Side-chain swaps in a nanobody against a DUF3303 protein

The target was a DUF3303 domain-containing protein from the Terrabacteria group.

Target sequence: MVKATILVPVKDNDGRPFEWEAWQELQQRLLQFGGYTDGGLVAGAWESEGRVYQDENRQFIIALSSWRDVPRFLDLAEWVRVRFRQEAVYIEIAGIPEILAG

Starting nanobody, numbered sequentially along the chain: QVQLVESGGGLVQPGGSLRLSCAASGSLSSMFLVGWYRQAPGEQRESVASMFANGNTVYADSVKGRFTISRDNAKNTVALQMNSLKPEDTAVYYCHAVRIVNNFLRFYWGQGTQVTVSS

Predicted complex (target, then binder):
Amino acid sequence: MVKATILVPVKDNDGRPFEWEAWQELQQRLLQFGGYTDGGLVAGAWESEGRVYQDENRQFIIALSSWRDVPRFLDLAEWVRVRFRQEAVYIEIAGIPEILAG
Amino acid sequence: QVQLVESGGGLVQPGGSLRLSCAASGSLSSMFLVGWYRQAPGEQRESVASMFANGNTVYADSVKGRFTISRDNAKNTVALQMNSLKPEDTAVYYCHAVRIVNNFLRFYWGQGTQVTVSS
């Protein structure tokens, strides 16, 4: 089992909440992994390539059956990036020592 | 910014073979994942083959045993050898790469190359 986490901002770049349809679509996609944990709201600031991301995010956690499901998870992350109009998306993938170990 | 350029597409008869190649402007050896996707008209883009930085591979069930992904770090290319082609393999094939920097994903896509399998 591989724990995967994705953070999704609750507001767009203009400070407006995303449509409830976007959240419904996300939940349907998360269910395709066999279920998910809604980790709730988290707040913080992140920097990537000279940009600071400061907002509340909604945390979602899924359990991937194996590292072989990582490409499907990355597909979800790209879909989130596009659907939620972000330049980048924050993820964590735990428990992949053999995949990342050289 | 990384640019990906595919080549090697074309028209082929069922049962034939094609080799797609993808040239990158940035180092592919630093990518978390490189791979190939395809999209047929009216369908969603689907993963065909992926290779992680450590060389482990994942294939779609529909192409296992027929397609092989490979990477040449010296030439900075990734290739897809496609054998025993079927009409169902007809699609635009996209080279794809993913980089992770401080847990933020960066996605790179090529413009695509057409593969047509037809009698």

Every structure and effect on binding described here was a computed estimate, presumably sensible but never measured.

Trial 1 put leucine in place of the binder's Phe52, in CDR2, and tyrosine in place of Phe104, in CDR3. Computed binding went up, and this became the baseline. Leucine kept the target's Trp67 and Ile99 but left Val70 and Pro71. Tyrosine kept target Ala88 and Tyr90 but left Trp46, Ser48 and Tyr53. Gains elsewhere, including binder Phe32 reaching target Ile93, may have compensated.

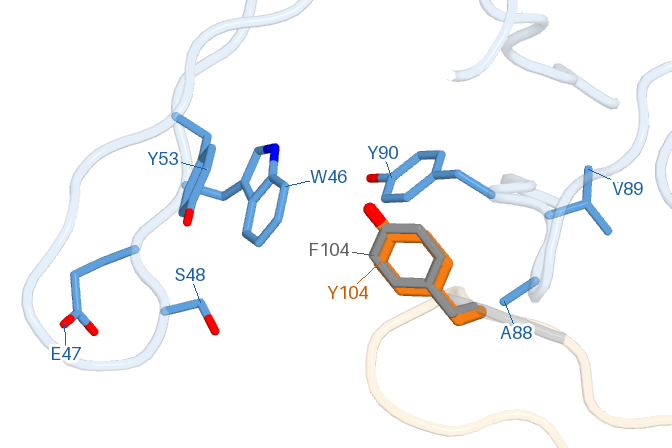
Tyrosine in place of Phe104, with the old side chain gray, the new one orange, and target residues including Trp46, Ala88 and Tyr90 blue. Only one of the repeated predictions is pictured each time, with dashes for its possible hydrogen bonds; a bond that most other predictions lack is treated as absent in the text.

Trial 2 put phenylalanine back in place of Leu52, with isoleucine in place of Val58. The calculation strongly disfavored the pair. Phenylalanine regained target Val70, and isoleucine met the same target residues as valine: Trp67, Arg68 and Pro71. However, binder Leu33 and Ser50 lost target Leu74 and Pro71, respectively, so the added bulk may have disturbed neighboring packing.

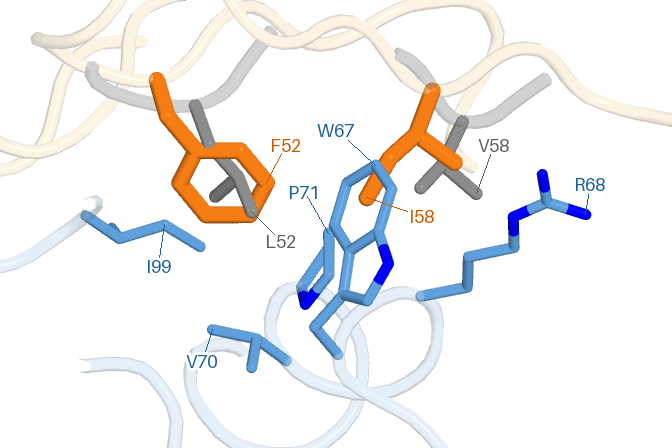
Isoleucine in place of Val58 and phenylalanine in place of Leu52, with target Trp67, Val70 and Pro71.

Trial 3 used serine in place of Ala53 and glutamate in place of Asn54, both in CDR2. Computed binding fell sharply. Serine lost alanine's contact with target Leu100, and position 54 lost its backbone hydrogen bond to target Ile99. A new negative charge near target Glu98 may also have been unwelcome.

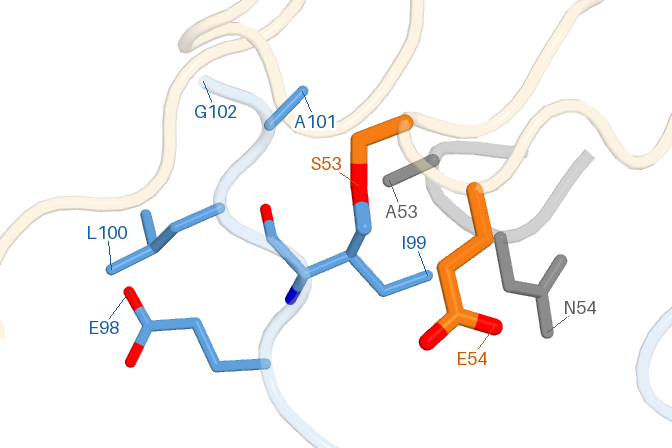
Glutamate in place of Asn54 and serine in place of Ala53, with target Glu98, Ile99 and Leu100.

Trial 4 introduced tryptophan in place of Phe32, in CDR1, and methionine in place of Ala53. These swaps were expected to hurt badly. Phe32 had nestled among the target's hydrophobic Val70, Leu74, Ile93, Ile99 and Leu100. A larger ring might not have fitted, but the variant could not be positioned reliably enough to tell.

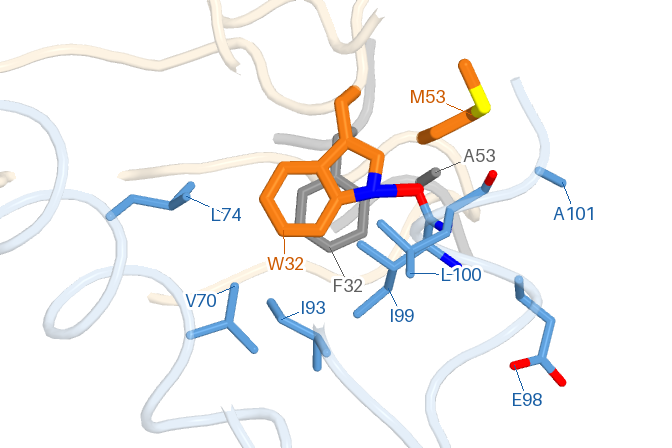
Tryptophan in place of Phe32 and methionine in place of Ala53, with target Val70, Leu74, Ile93 and Leu100.

Trial 5, with glycine in place of Leu33 in CDR1 and leucine in place of Thr57 in CDR2, was heavily disfavored by the calculation. Glycine removed a side chain that had covered target Pro71 and Leu74, whereas Thr57 had only grazed target Trp67. Lost packing was a plausible cause, though the modelled complex was too uncertain to show new contacts.

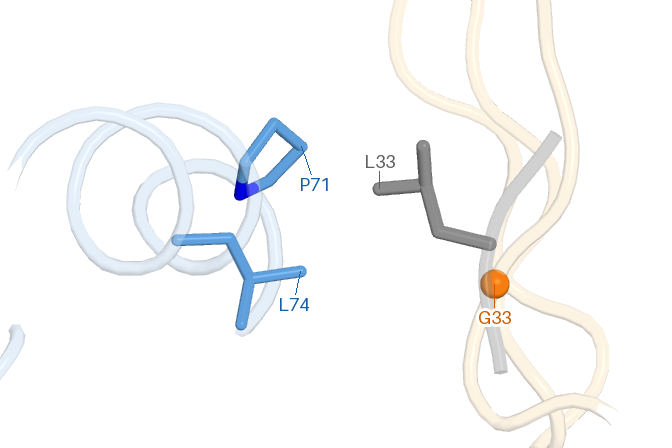
Glycine in place of Leu33, with target Pro71 and Leu74.

Trial 6 placed two swaps in CDR3, aspartate in place of Ile100 and tyrosine in place of Arg106. The calculation favored them, and both entered the baseline. Arginine had lacked a lasting partner, while tyrosine lay against the target's loop residues Glu87 and Ala88. Binder Asn103 also gained a hydrogen bond to target Tyr90. These gains apparently outweighed the losses, which included isoleucine's contacts with target Ile91 and Leu100.

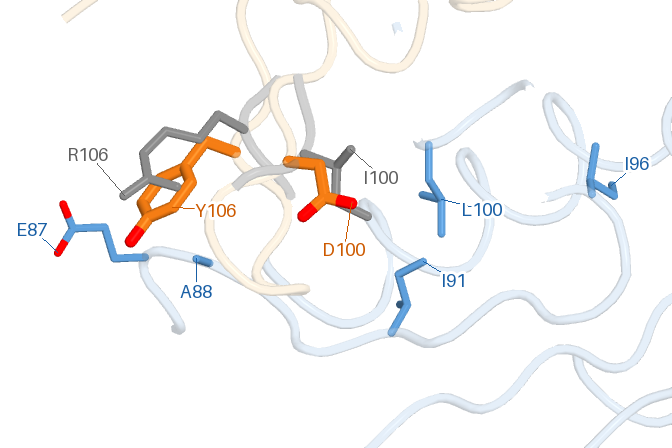
Tyrosine in place of Arg106 and aspartate in place of Ile100, with target Glu87, Ala88, Ile91 and Leu100.

Trial 7 tested lysine in place of Thr57 and methionine in place of Tyr106. Computed binding went down. Position 57 still only brushed target Trp67, while methionine lost target Glu87 and scarcely reached Ala88. A flat ring probably suited that loop better than a flexible chain.

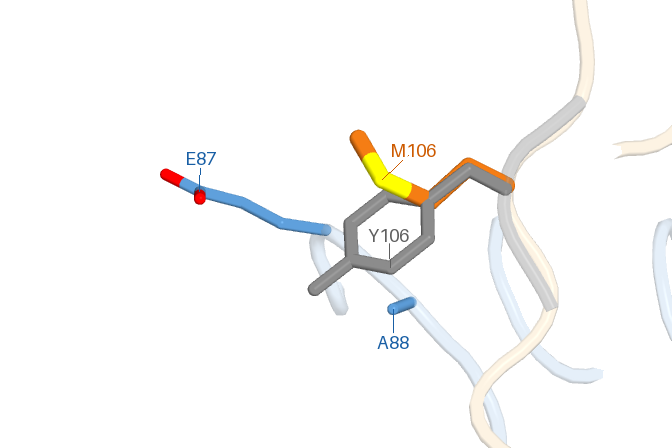
Methionine in place of Tyr106, with target Glu87 and Ala88.

Trial 8 combined glutamine in place of Asn54 with isoleucine in place of Tyr104, and was expected to hurt greatly. Position 54 shifted from target Glu98 to Leu100. Isoleucine traded target Ala88 and Tyr90 for Trp46, Ser48 and Tyr53, and binder Tyr106 lost target Glu87. An aromatic ring against target Tyr90 may have mattered more than those new contacts.

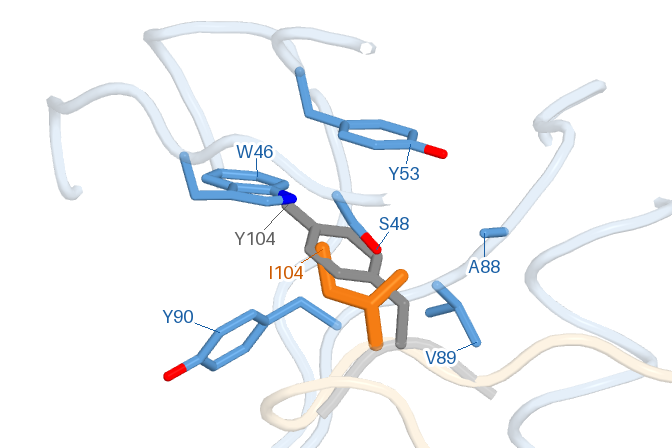
Isoleucine in place of Tyr104, with target Trp46, Ser48, Tyr53, Ala88 and Tyr90.

In trial 9, valine in place of Leu52 and tyrosine in place of His96, in CDR3, sent computed binding far down. Valine kept target Ile99 but seemed too short to reach Trp67, and tyrosine found no stable partner. Binder Phe107 and Trp109 also lost packing against the helix residues Arg81 and Glu78 of the target, respectively.

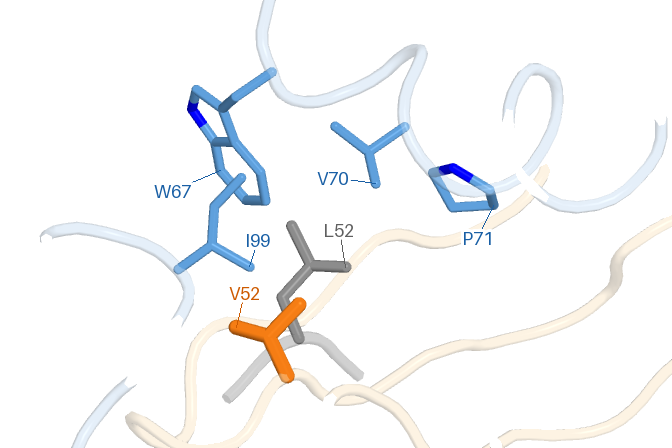
Valine in place of Leu52, with target Trp67 and Ile99.

Trial 10 put glutamine in place of Ala53 and phenylalanine in place of Leu105, in CDR3. The pair was expected to help and joined the baseline. Position 53 remained at the fringe of target Ile99. Phenylalanine preserved the backbone hydrogen bond to target Val89 and the contact with Ile91, and also reached Leu74. Bridging strand and helix was the likelier source of the gain, although neither swap was tested alone.

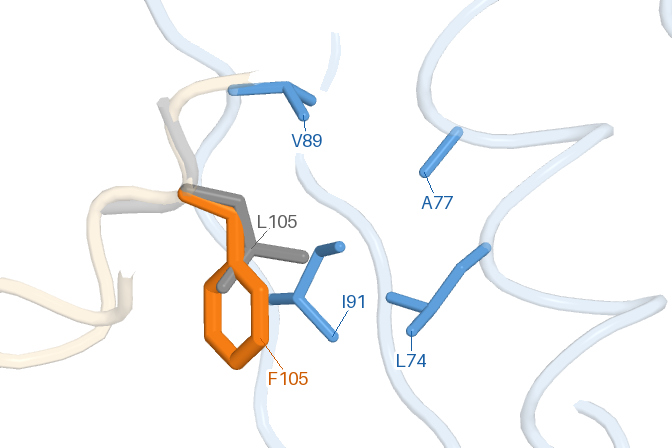
Phenylalanine in place of Leu105, with target Leu74, Val89 and Ile91.

Trial 11 used proline in place of Leu33 and threonine in place of Tyr106. Computed binding dropped steeply. Proline lost target Pro71, and threonine lost target Glu87. Binder Phe32 also came away from target Val70, Leu74 and Ile93, perhaps because proline constrained the adjoining backbone.

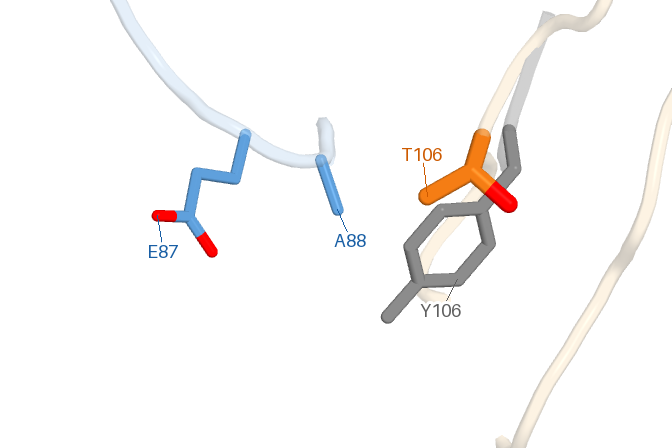
Threonine in place of Tyr106, with target Glu87 and Ala88.

Trial 12 brought methionine in place of Thr57 and isoleucine in place of Asn103, which the calculation strongly disfavored. Position 57 stayed peripheral. Isoleucine retained the backbone pairing with target Ile91 and still touched Tyr90, but its nonpolar side chain could not hydrogen-bond to that tyrosine. Binder Asn54 also lost its hydrogen bond to the backbone of target Glu98, so either loss could have contributed.

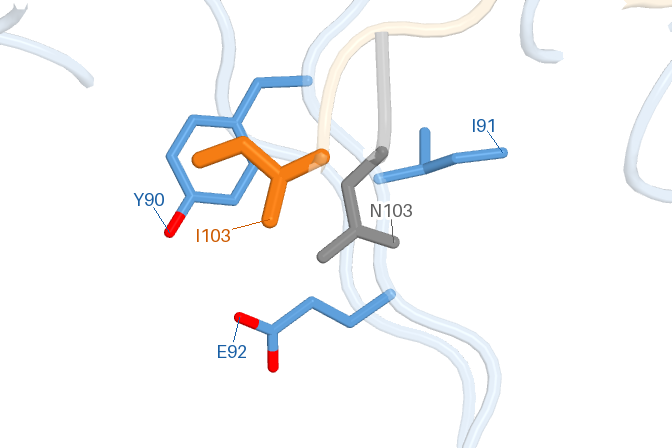
Isoleucine in place of Asn103, with target Tyr90 and Ile91.

Trial 13 set tyrosine in place of both Leu52 and Phe107. This was expected to hurt severely. Tyr52 hydrogen-bonded to the backbone of target Trp67, and Tyr107 gained hydrogen bonds to target Leu74 and Glu78 while leaving Val89. Binder Leu33 and Ser50 both lost target Pro71. The new bonds may not have repaid the cost of burying hydroxyl groups and disrupting packing.

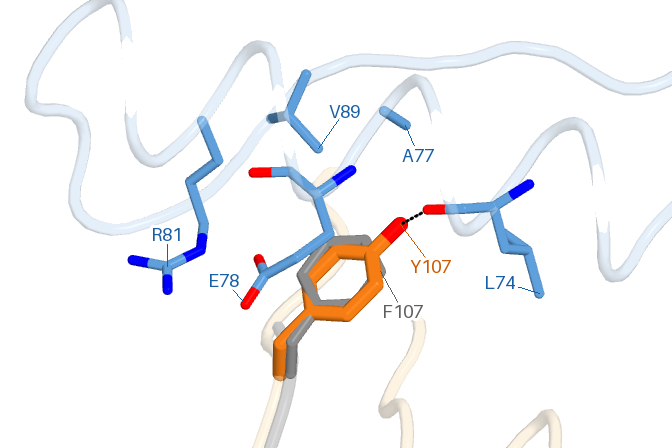
Tyrosine in place of Phe107, with target Leu74, Ala77, Glu78 and Val89.

Trial 14 paired tyrosine in place of Phe32 with glycine in place of Phe105, and computed binding decreased. Tyr32 left the hydrophobic patch around target Val70 and Leu74 for Ile91 and Ile96, possibly because its hydroxyl suited the patch poorly. Glycine kept the backbone bond to target Val89 but had no side chain to cover Leu74 and Ile91.

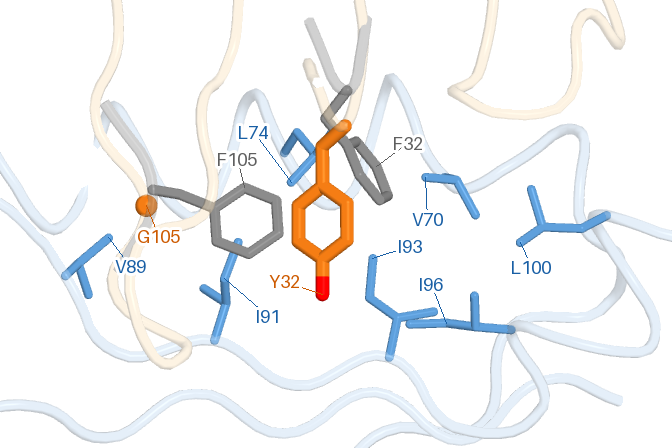
Tyrosine in place of Phe32 and glycine in place of Phe105, with target Val70, Leu74, Val89, Ile91 and Ile96.

Trial 15 tried valine in place of Leu28, in CDR1, and arginine in place of Gln53. Computed binding was essentially unchanged, and the baseline stood. Neither residue at position 28 engaged the target consistently. Arginine hydrogen-bonded to the backbone of target Leu100 and touched Ala101 and Gly102, while binder Asn54 lost that glycine. The added contacts brought no evident predicted benefit.

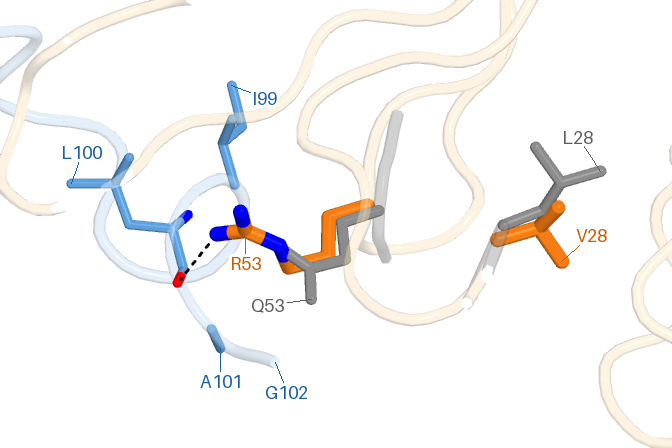
Arginine in place of Gln53 and valine in place of Leu28, with target Leu100, Ala101 and Gly102.

Trial 16 put leucine in place of Val98 and valine in place of Phe105, both in CDR3. The calculation disfavored them. Position 98 still met target Leu74, but Val105 did not, and binder Phe107 lost it too. As with glycine, a smaller side chain at 105 seemed to leave the helix less well covered.

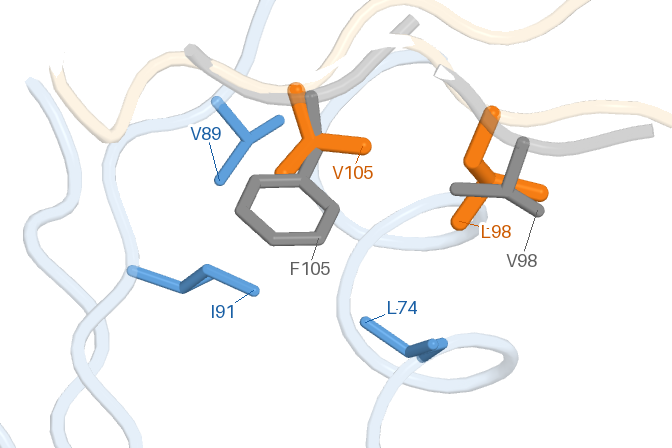
Valine in place of Phe105 and leucine in place of Val98, with target Leu74, Val89 and Ile91.

The best design was the baseline from trial 10, which carried Leu52, Gln53, Asp100, Tyr104, Phe105 and Tyr106. The calculation favored it greatly over the start and modelled its interface with confidence.

Final nanobody: QVQLVESGGGLVQPGGSLRLSCAASGSLSSMFLVGWYRQAPGEQRESVASMLQNGNTVYADSVKGRFTISRDNAKNTVALQMNSLKPEDTAVYYCHAVRDVNNYFYFYWGQGTQVTVSS

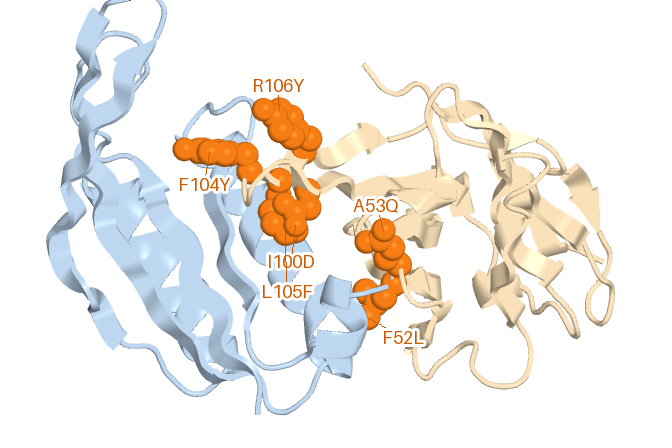
The whole final complex, with the target pale blue, the binder pale orange, and side chains that differ from the start as orange spheres.

Because the swaps came in pairs, the preferences of single positions remained inferences. The predictions favored hydrophobic cover for the target's helical surface around Trp67, Val70, Pro71 and Leu74, supplied by binder phenylalanines at 32, 105 and 107, leucines at 33 and 52, and valines at 58 and 98. They also favored pairing the CDR3 backbone with target Val89 and Ile91, with a hydrogen-bonding asparagine at binder position 103 and aromatic rings at 104 and 106. Framework Tyr37 and Trp109 hydrogen-bonded to target Asp75 and Glu78, respectively, but were never varied.

The predictions disfavored designs that enlarged the binder's Phe32, added hydroxyls at 32 or 107, put glycine or proline at 33, replaced Leu52, Asn54 or Asn103, or removed the rings at 104 through 106. Extra hydrogen bonds did not raise computed binding when hydrophobic packing was lost alongside them.